Designing a minibinder for a SnoaL-like protein

The target is a bacterial SnoaL-like domain-containing protein, and the sequence used here may be just one domain of it.

Target sequence: MRPLIDRYIDAYNRIDVDAMLLTLHPAIVFENHAGGQRTLRTEGLLDFDRLARSTQPLFSARRQVITAYREQGDTAWAEIQFDGIFAIDLPNGIRAGQRIAMPGRSEYRVFDGLLVYIADHSA

Starting binder, 75 residues: GEEEVFLVFEVSELKSPAAIRVYQILQITIQYNRSQGVEITKEKLIEILEQLRDKYADDDDMRKVLEKIIHKVSQ

Modelled complex:
Amino acid sequence: MRPLIDRYIDAYNRIDVDAMLLTLHPAIVFENHAGGQRTLRTEGLLDFDRLARSTQPLFSARRQVITAYREQGDTAWAEIQFDGIFAIDLPNGIRAGQRIAMPGRSEYRVFDGLLVYIADHSA
Amino acid sequence: GEEEVFLVFEVSELKSPAAIRVYQILQITIQYNRSQGVEITKEKLIEILEQLRDKYADDDDMRKVLEKIIHKVSQ
């Protein structure tokens, strides 16, 4: 299952939403968690597509790197280092061209050779 | 310190491209500020939202979403 997750992350790093969708099961559930709280959940390819495309214009470059990895059965857990370069100015002093770096972790589940669940966690 | 605020969006609230984009912008803005040691209080959140409303004043869909969120947070 690591090669499938690597294809997803590679597409993410290229900011290539069509390539990301090719790794996903039609029943994909995506969740975002911040500070132990679920802040977003989508179900299905359509909602994932809308979410992923809304992120494209925020960064001129983005990168996730797996810094630790474990899998058991159909589930995998990865510790992630995220780096990004903002494409636009945002409130509270964020400027286009500015870098952001933060750790996170992701949970993945595979069904029928495709990612059926992705949960991203940040502090 | 002040109690931190976490935004939670229901799937029904994220039906439009504008609502999804506002969510993404808010989440990354909040995450960046926290990474810099800035506490996100209700007051700070309203400041961020007002700056975004002003930035997107000419985008009706974005502006309307932001005005709705500001109203909800201000309750």

The site on the target spans a helical face (R50, L51, S54, T55, L58), strands (including Q37, T39, L40, F86, I100 and M102), and loops carrying F59 and the stretch from D89 to I94. All structures and binding effects here are computed estimates, untested by experiment.

Each candidate mutates the template, meaning the best design so far. From here on, target residues are identified as such, and all others belong to the binder.

The first candidate combines R21→Y, I25→W and N33→L. R21 grazes target S54, I25 rests against target L58 and L90, and N33 hydrogen-bonds to target N92. How would these mutations change the interaction? They are predicted to weaken it greatly. No reliable bound arrangement emerges. Tryptophan may be too bulky at position 25, but the three effects cannot be separated.

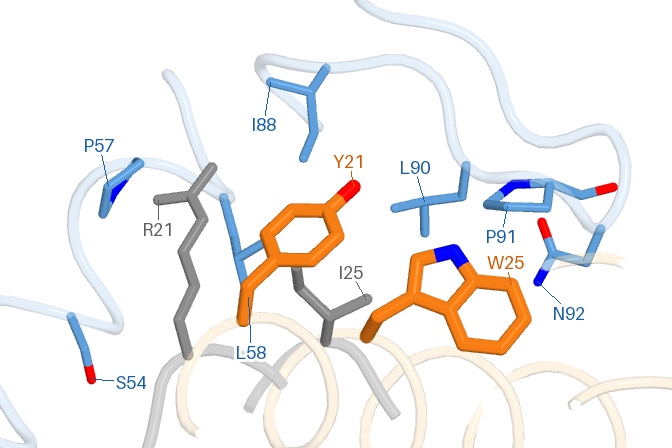
I25→W and R21→Y near target S54, L58 and L90, with old side chains gray, new ones orange and target residues blue. Only one of the repeated predictions is pictured each time, with dashes for its possible hydrogen bonds; some don't hold up in repeat predictions, and the text doesn't count them.

L7 makes only glancing contact with target T39. Does L7→F damage binding? It doesn't; predicted binding is stable, and the template stays. Phenylalanine also just brushes target T39, suggesting that this position is too peripheral for a larger side chain to matter.

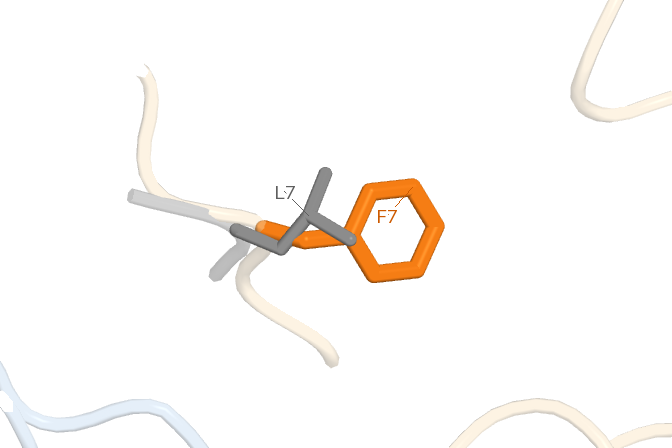
L7→F, with no target residue close enough to show.

Next come I28→Q, T29→I and Y56→A. I28 sits against target F59, F86 and I100, while T29 and Y56 lightly touch the target around P91 and I88, respectively. Does this candidate retain less affinity than the template? Yes, it is predicted to retain far less. It cannot be placed on the target with confidence. One plausible cause is putting a polar amide into the hydrophobic cluster around position 28.

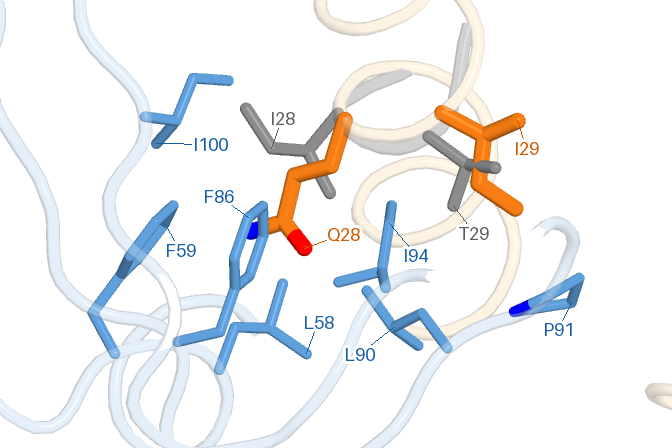
I28→Q and T29→I, laid onto the template's pose, near target F59, F86, P91 and I100.

N33 lies against target N92 and hydrogen-bonds to it. What's the likely effect of N33→L alone? A gain in predicted binding, so this candidate becomes the template. Leucine keeps the contact without the hydrogen bond, and T29 settles against target P91. The bond may have been worth little in competition with water, leaving a helix-friendly, nonpolar residue the better fit.

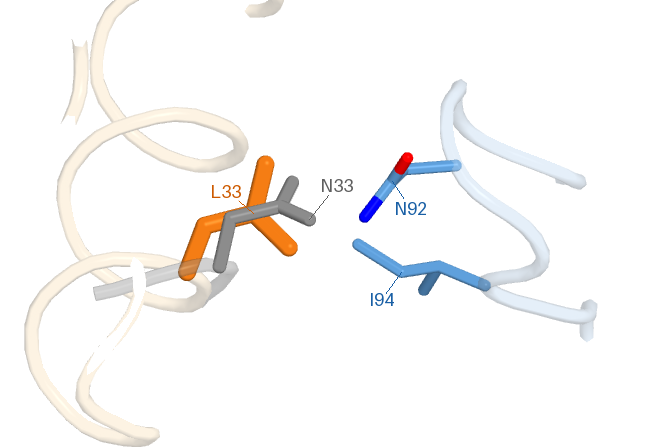
N33→L beside target N92 and I94.

Now I25 skims target L58 and L90, I28 meets target F59 and F86, and L33 touches target N92. What do I25→V, I28→V and L33→F do to the interaction? They loosen it severely in the prediction, leaving no dependable complex. The shorter valines may underfill the hydrophobic patch, or the ring may fit poorly by the target's loop.

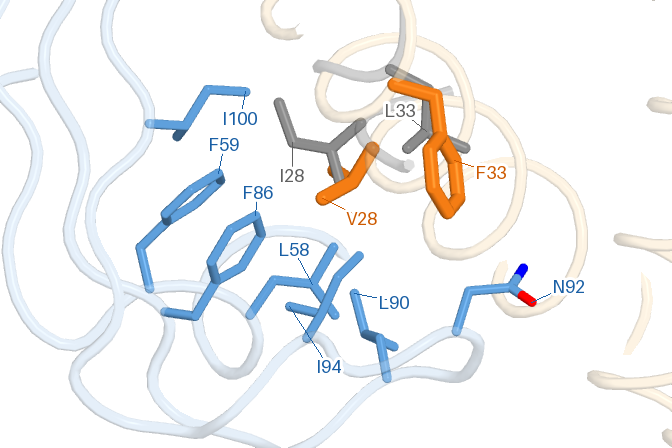
I28→V and L33→F near target F59, F86, N92 and I94.

I20 contacts target R50, L51 and S54, Y23 covers target L40 and L51, and L33 adjoins target N92. How would I20→V, Y23→R and L33→Y change the interaction? They would be expected to weaken it. Y33 adds hydrogen bonds to the backbone of target P91 and N92, but V20 keeps only target L51, R23 keeps only target L40, and F9 loses its backbone bond to target T39. Those losses seem to outweigh the gain.

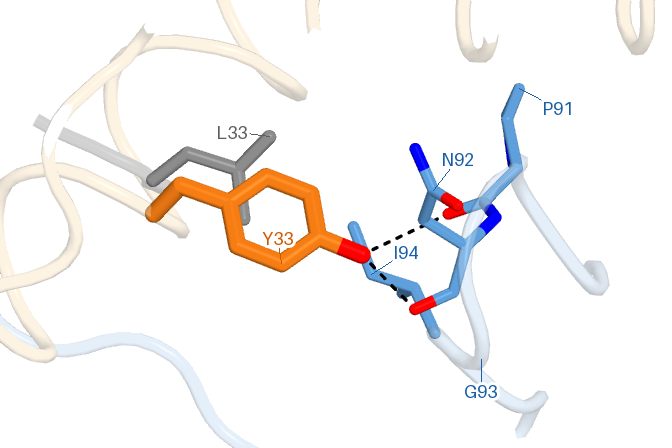
L33→Y beside target P91, N92 and I94.

Consider F9→Y, I20→L and Q24→V. F9 pairs its backbone with target T39, I20 lies against target R50, L51 and S54, and Q24 hydrogen-bonds to target S54 and the backbone of target L51. Do these mutations damage binding? They don't; predicted binding improves, and all three enter the template. Y9 extends the backbone pairing to target R41, L20 keeps the same partners, and V24 nestles against target S54 and T55. E10 also gains a salt bridge to target R38. Nonpolar packing may suit this helical face better than glutamine's hydrogen bonds, though no single mutation can take the credit.

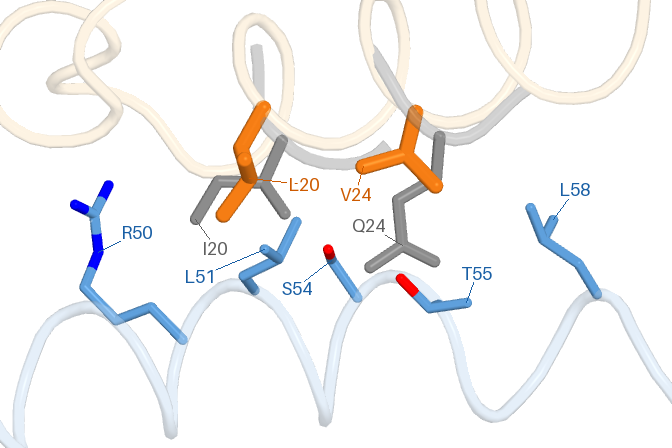
Q24→V and I20→L against target R50, L51, S54 and T55.

E3 has no lasting contact with the target, and S12 only skirts target D47 and R50. Does a candidate with E3→D and S12→N retain less affinity? No, its predicted affinity is about the same, and the template stands. Neither new residue engages the target steadily, which probably explains the indifference.

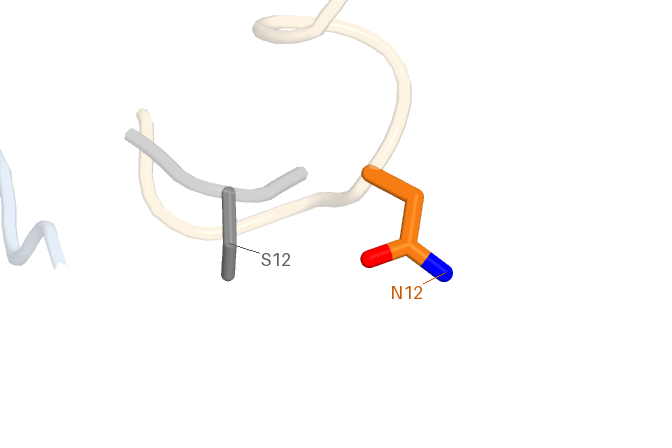
S12→N, with the template laid onto the new pose and no target residue close enough to show.

L7 brushes target T39, while Q27 leans on target T39 and L40. What's the likely effect of L7→F with Q27→N? No real change in predicted binding, so neither is kept. F7 stays marginal, and N27 hydrogen-bonds to target T39 while still touching target L40. The shorter amide appears to be an even trade.

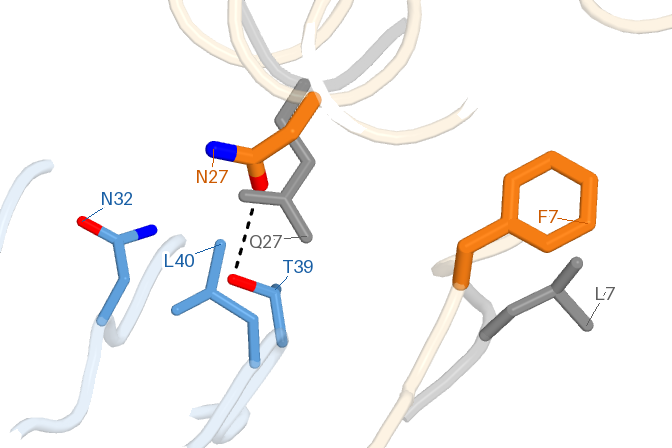
Q27→N and L7→F with target N32, T39 and L40.

S12 sits at the fringe of target D47 and R50. What does S12→D do to the interaction? Nothing notable; the modeled interaction holds, and the template is unchanged. Aspartate forms no stable contact, even with the positively charged target R50, so the added charge probably faces water.

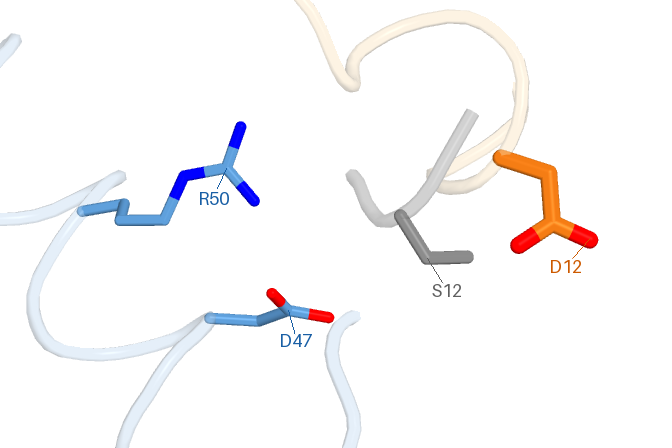
S12→D near target D47 and R50.

Y9 makes backbone hydrogen bonds with target T39 and R41. V11 bonds through its backbone to target R41 and R50 and touches target T42 and D47. How would Y9→V and V11→K change the interaction? By the prediction, they likely wouldn't, and they are not adopted. Both positions disengage, while E3, F6 and L14 gain contacts with target Q37, T39 and L40, respectively. The binder's N-terminal segment seems to have several comparable ways of lying on the target.

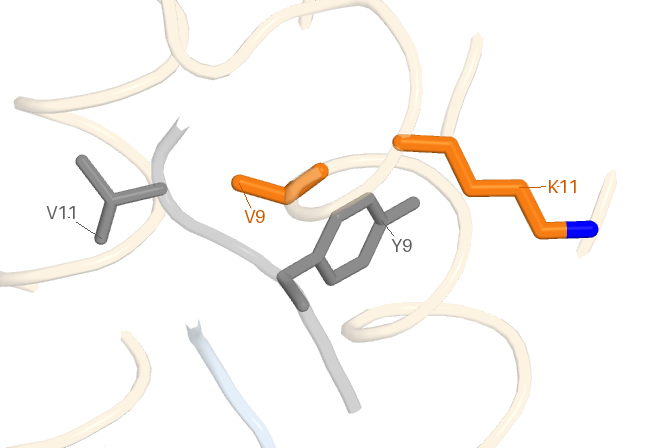
V11→K and Y9→V, with the template laid onto the new pose and no target residue near enough to draw.

V8 touches target R38, and L20 meets target R50, L51 and S54. Y32 lies on target F86, I94 and I100 and hydrogen-bonds to target Q98. Do V8→E, L20→F and Y32→M damage binding? They don't; computed binding is stable, and the template stays. E8 shifts to target T39, F20 spreads over target L40, T42, R50 and L51, and M32 keeps the hydrophobic partners without the hydrogen bond. This suggests that nonpolar bulk matters more than the hydroxyl at position 32.

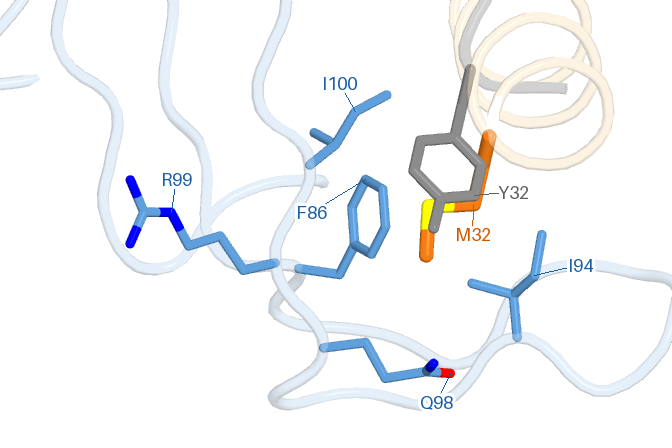
Y32→M among target F86, I94, Q98 and I100.

The backbone of L14 hydrogen-bonds to target R50, and V24 rests on target S54 and T55. Does a candidate with L14→I and V24→F retain less affinity? No, it is predicted to retain about the same, and it is set aside. I14 preserves the backbone bond, and F24 reaches target T55, L58 and F59. There is apparently room for a ring here, without a clear benefit.

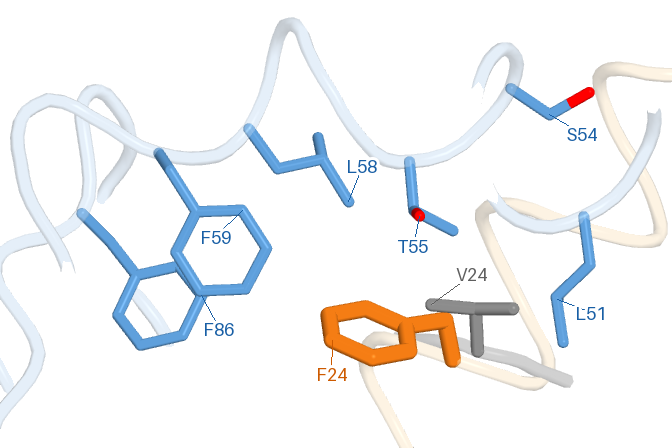
V24→F near target S54, T55, L58 and F59.

Q27 lies against target T39 and L40. What's the likely effect of Q27→R? Little change is predicted, so glutamine stays. Arginine contacts target N32 instead, and Y23 gains hydrogen bonds to target N32 and T39. Position 27 seems to accept polar side chains of different lengths.

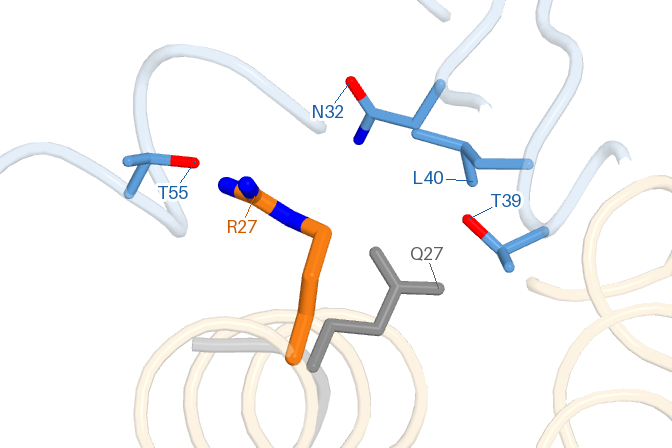
Q27→R near target N32, T39 and L40.

In this template F6 has no persistent partner, and S35 touches target M102. What do F6→K and S35→V do to the interaction? They tighten it in the prediction, and both join the template. K6 lies against target Q37 and hydrogen-bonds to it through its own backbone, while V35 meets target M102. Y9 trades its backbone pairing for packing against target Q37 and T39. Valine plausibly suits methionine better than serine does, and lysine may suit an exposed edge, but their contributions are not separated.

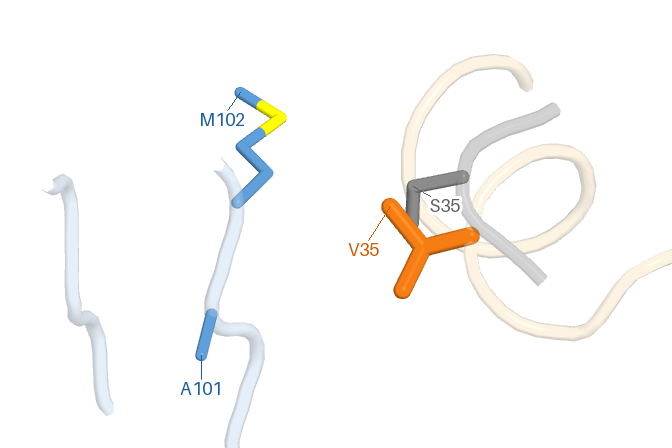
S35→V beside target A101 and M102.

Q31 hydrogen-bonds to target S122 and the backbone of target A123, whereas K72 makes no regular contact. How would Q31→V and K72→R change the interaction? They are expected to leave it much as it is, and neither is kept. V31 rests against target M102, and R72 stays unengaged. Nonpolar contact may make up for the lost hydrogen bonds.

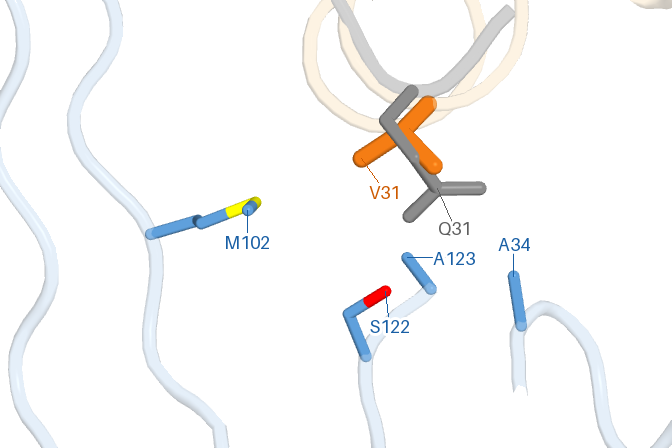
Q31→V near target M102, S122 and A123.

Q27 now only grazes target N32, A34 and T39. Does Q27→N alone damage binding? It doesn't; predicted binding is stable, and the template remains. Asparagine keeps the same faint contacts, again suggesting that little depends on this side chain.

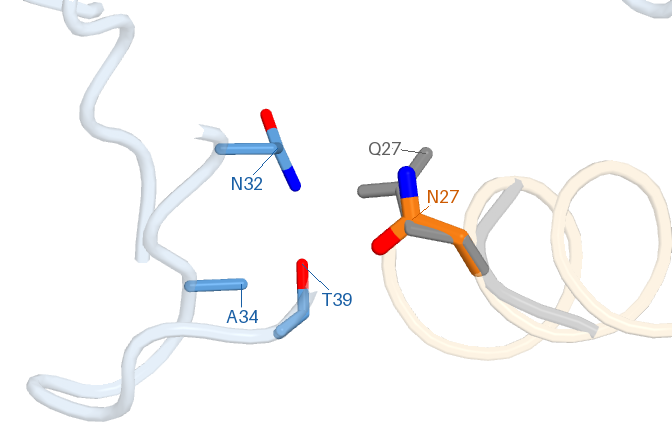
Q27→N near target N32, A34 and T39.

E4 and K72 lack consistent contacts, and E47 just reaches target N92. Does a candidate with E4→D, E47→S and K72→R retain less affinity? Yes, it is predicted to retain less. None of the new residues holds a contact with the target. Elsewhere I28 loses target F59 and I25 gains target L58 and I88, but the contacts do not clearly explain the decline.

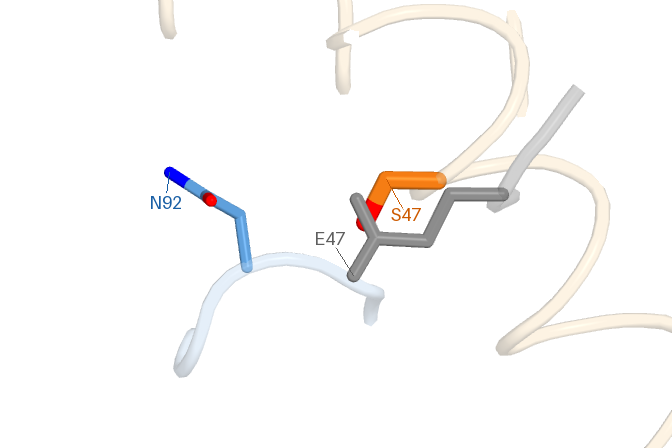
E47→S near target N92.

Y9 rests on target Q37 and T39, L20 on target R50 and L51, and V24 on target S54 and L58. What's the likely effect of Y9→F, L20→I and V24→T? A large loss in predicted binding. F9 pairs its backbone with target T39 and I20 keeps leucine's partners, but T24 only skims the target's helix. Replacing a methyl with a hydroxyl may spoil the packing there, although the other mutations may share the blame.

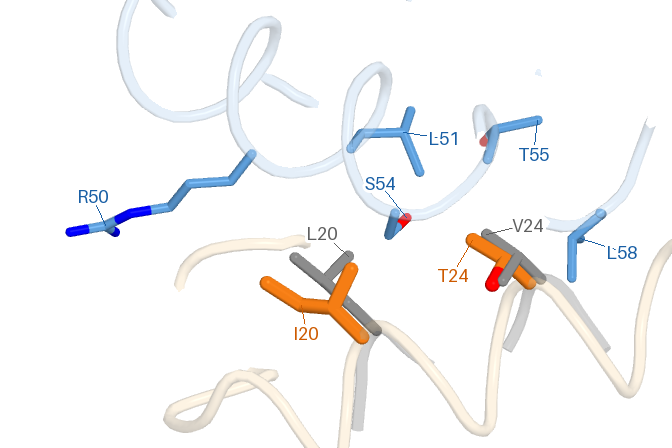
V24→T and L20→I against target R50, L51, S54 and L58.

The best design overall carries F6→K, F9→Y, I20→L, Q24→V, N33→L and S35→V. It is predicted to bind far better than the starting binder, and its interface is modeled with confidence.

Final sequence: GEEEVKLVYEVSELKSPAALRVYVILQITIQYLRVQGVEITKEKLIEILEQLRDKYADDDDMRKVLEKIIHKVSQ

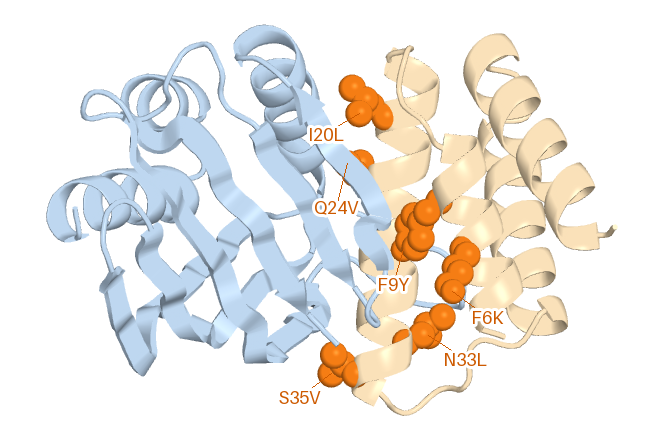
The final complex, with the target pale blue, the binder pale orange and the mutated side chains as orange spheres.

The predictions favor a binder whose second helix presents a largely nonpolar face. Leucine at 20 and valine at 24 cover the target's helix, and candidates with phenylalanine at either position hold steady. Isoleucine at 28 meets target F59, F86 and L90, while tyrosine or methionine at 32 covers target F86, I94 and I100. Leucine at 33, beside target N92, is the only gain shown by a lone mutation. Valine at 35, against target M102, is favored together with lysine at 6.

Around this face, Y23 combines packing on target L40 and L51 with hydrogen bonds to target N32 and T39, and K44, I48, Q51 and L52 of the third helix hold the target's loop at P91 and N92. Positions 27 and 31 and much of the N-terminal segment tolerate change.

The predictions disfavor combinations that shrink I28 or make it polar, resize I25, replace Y23 with arginine, or put valine at 20, threonine at 24 or an aromatic ring at 33, though each warning comes from mutations made together. Even changes outside the main contacts can carry a cost. Overall, the models favor well-fitted nonpolar side chains on the second helix more consistently than extra hydrogen bonds.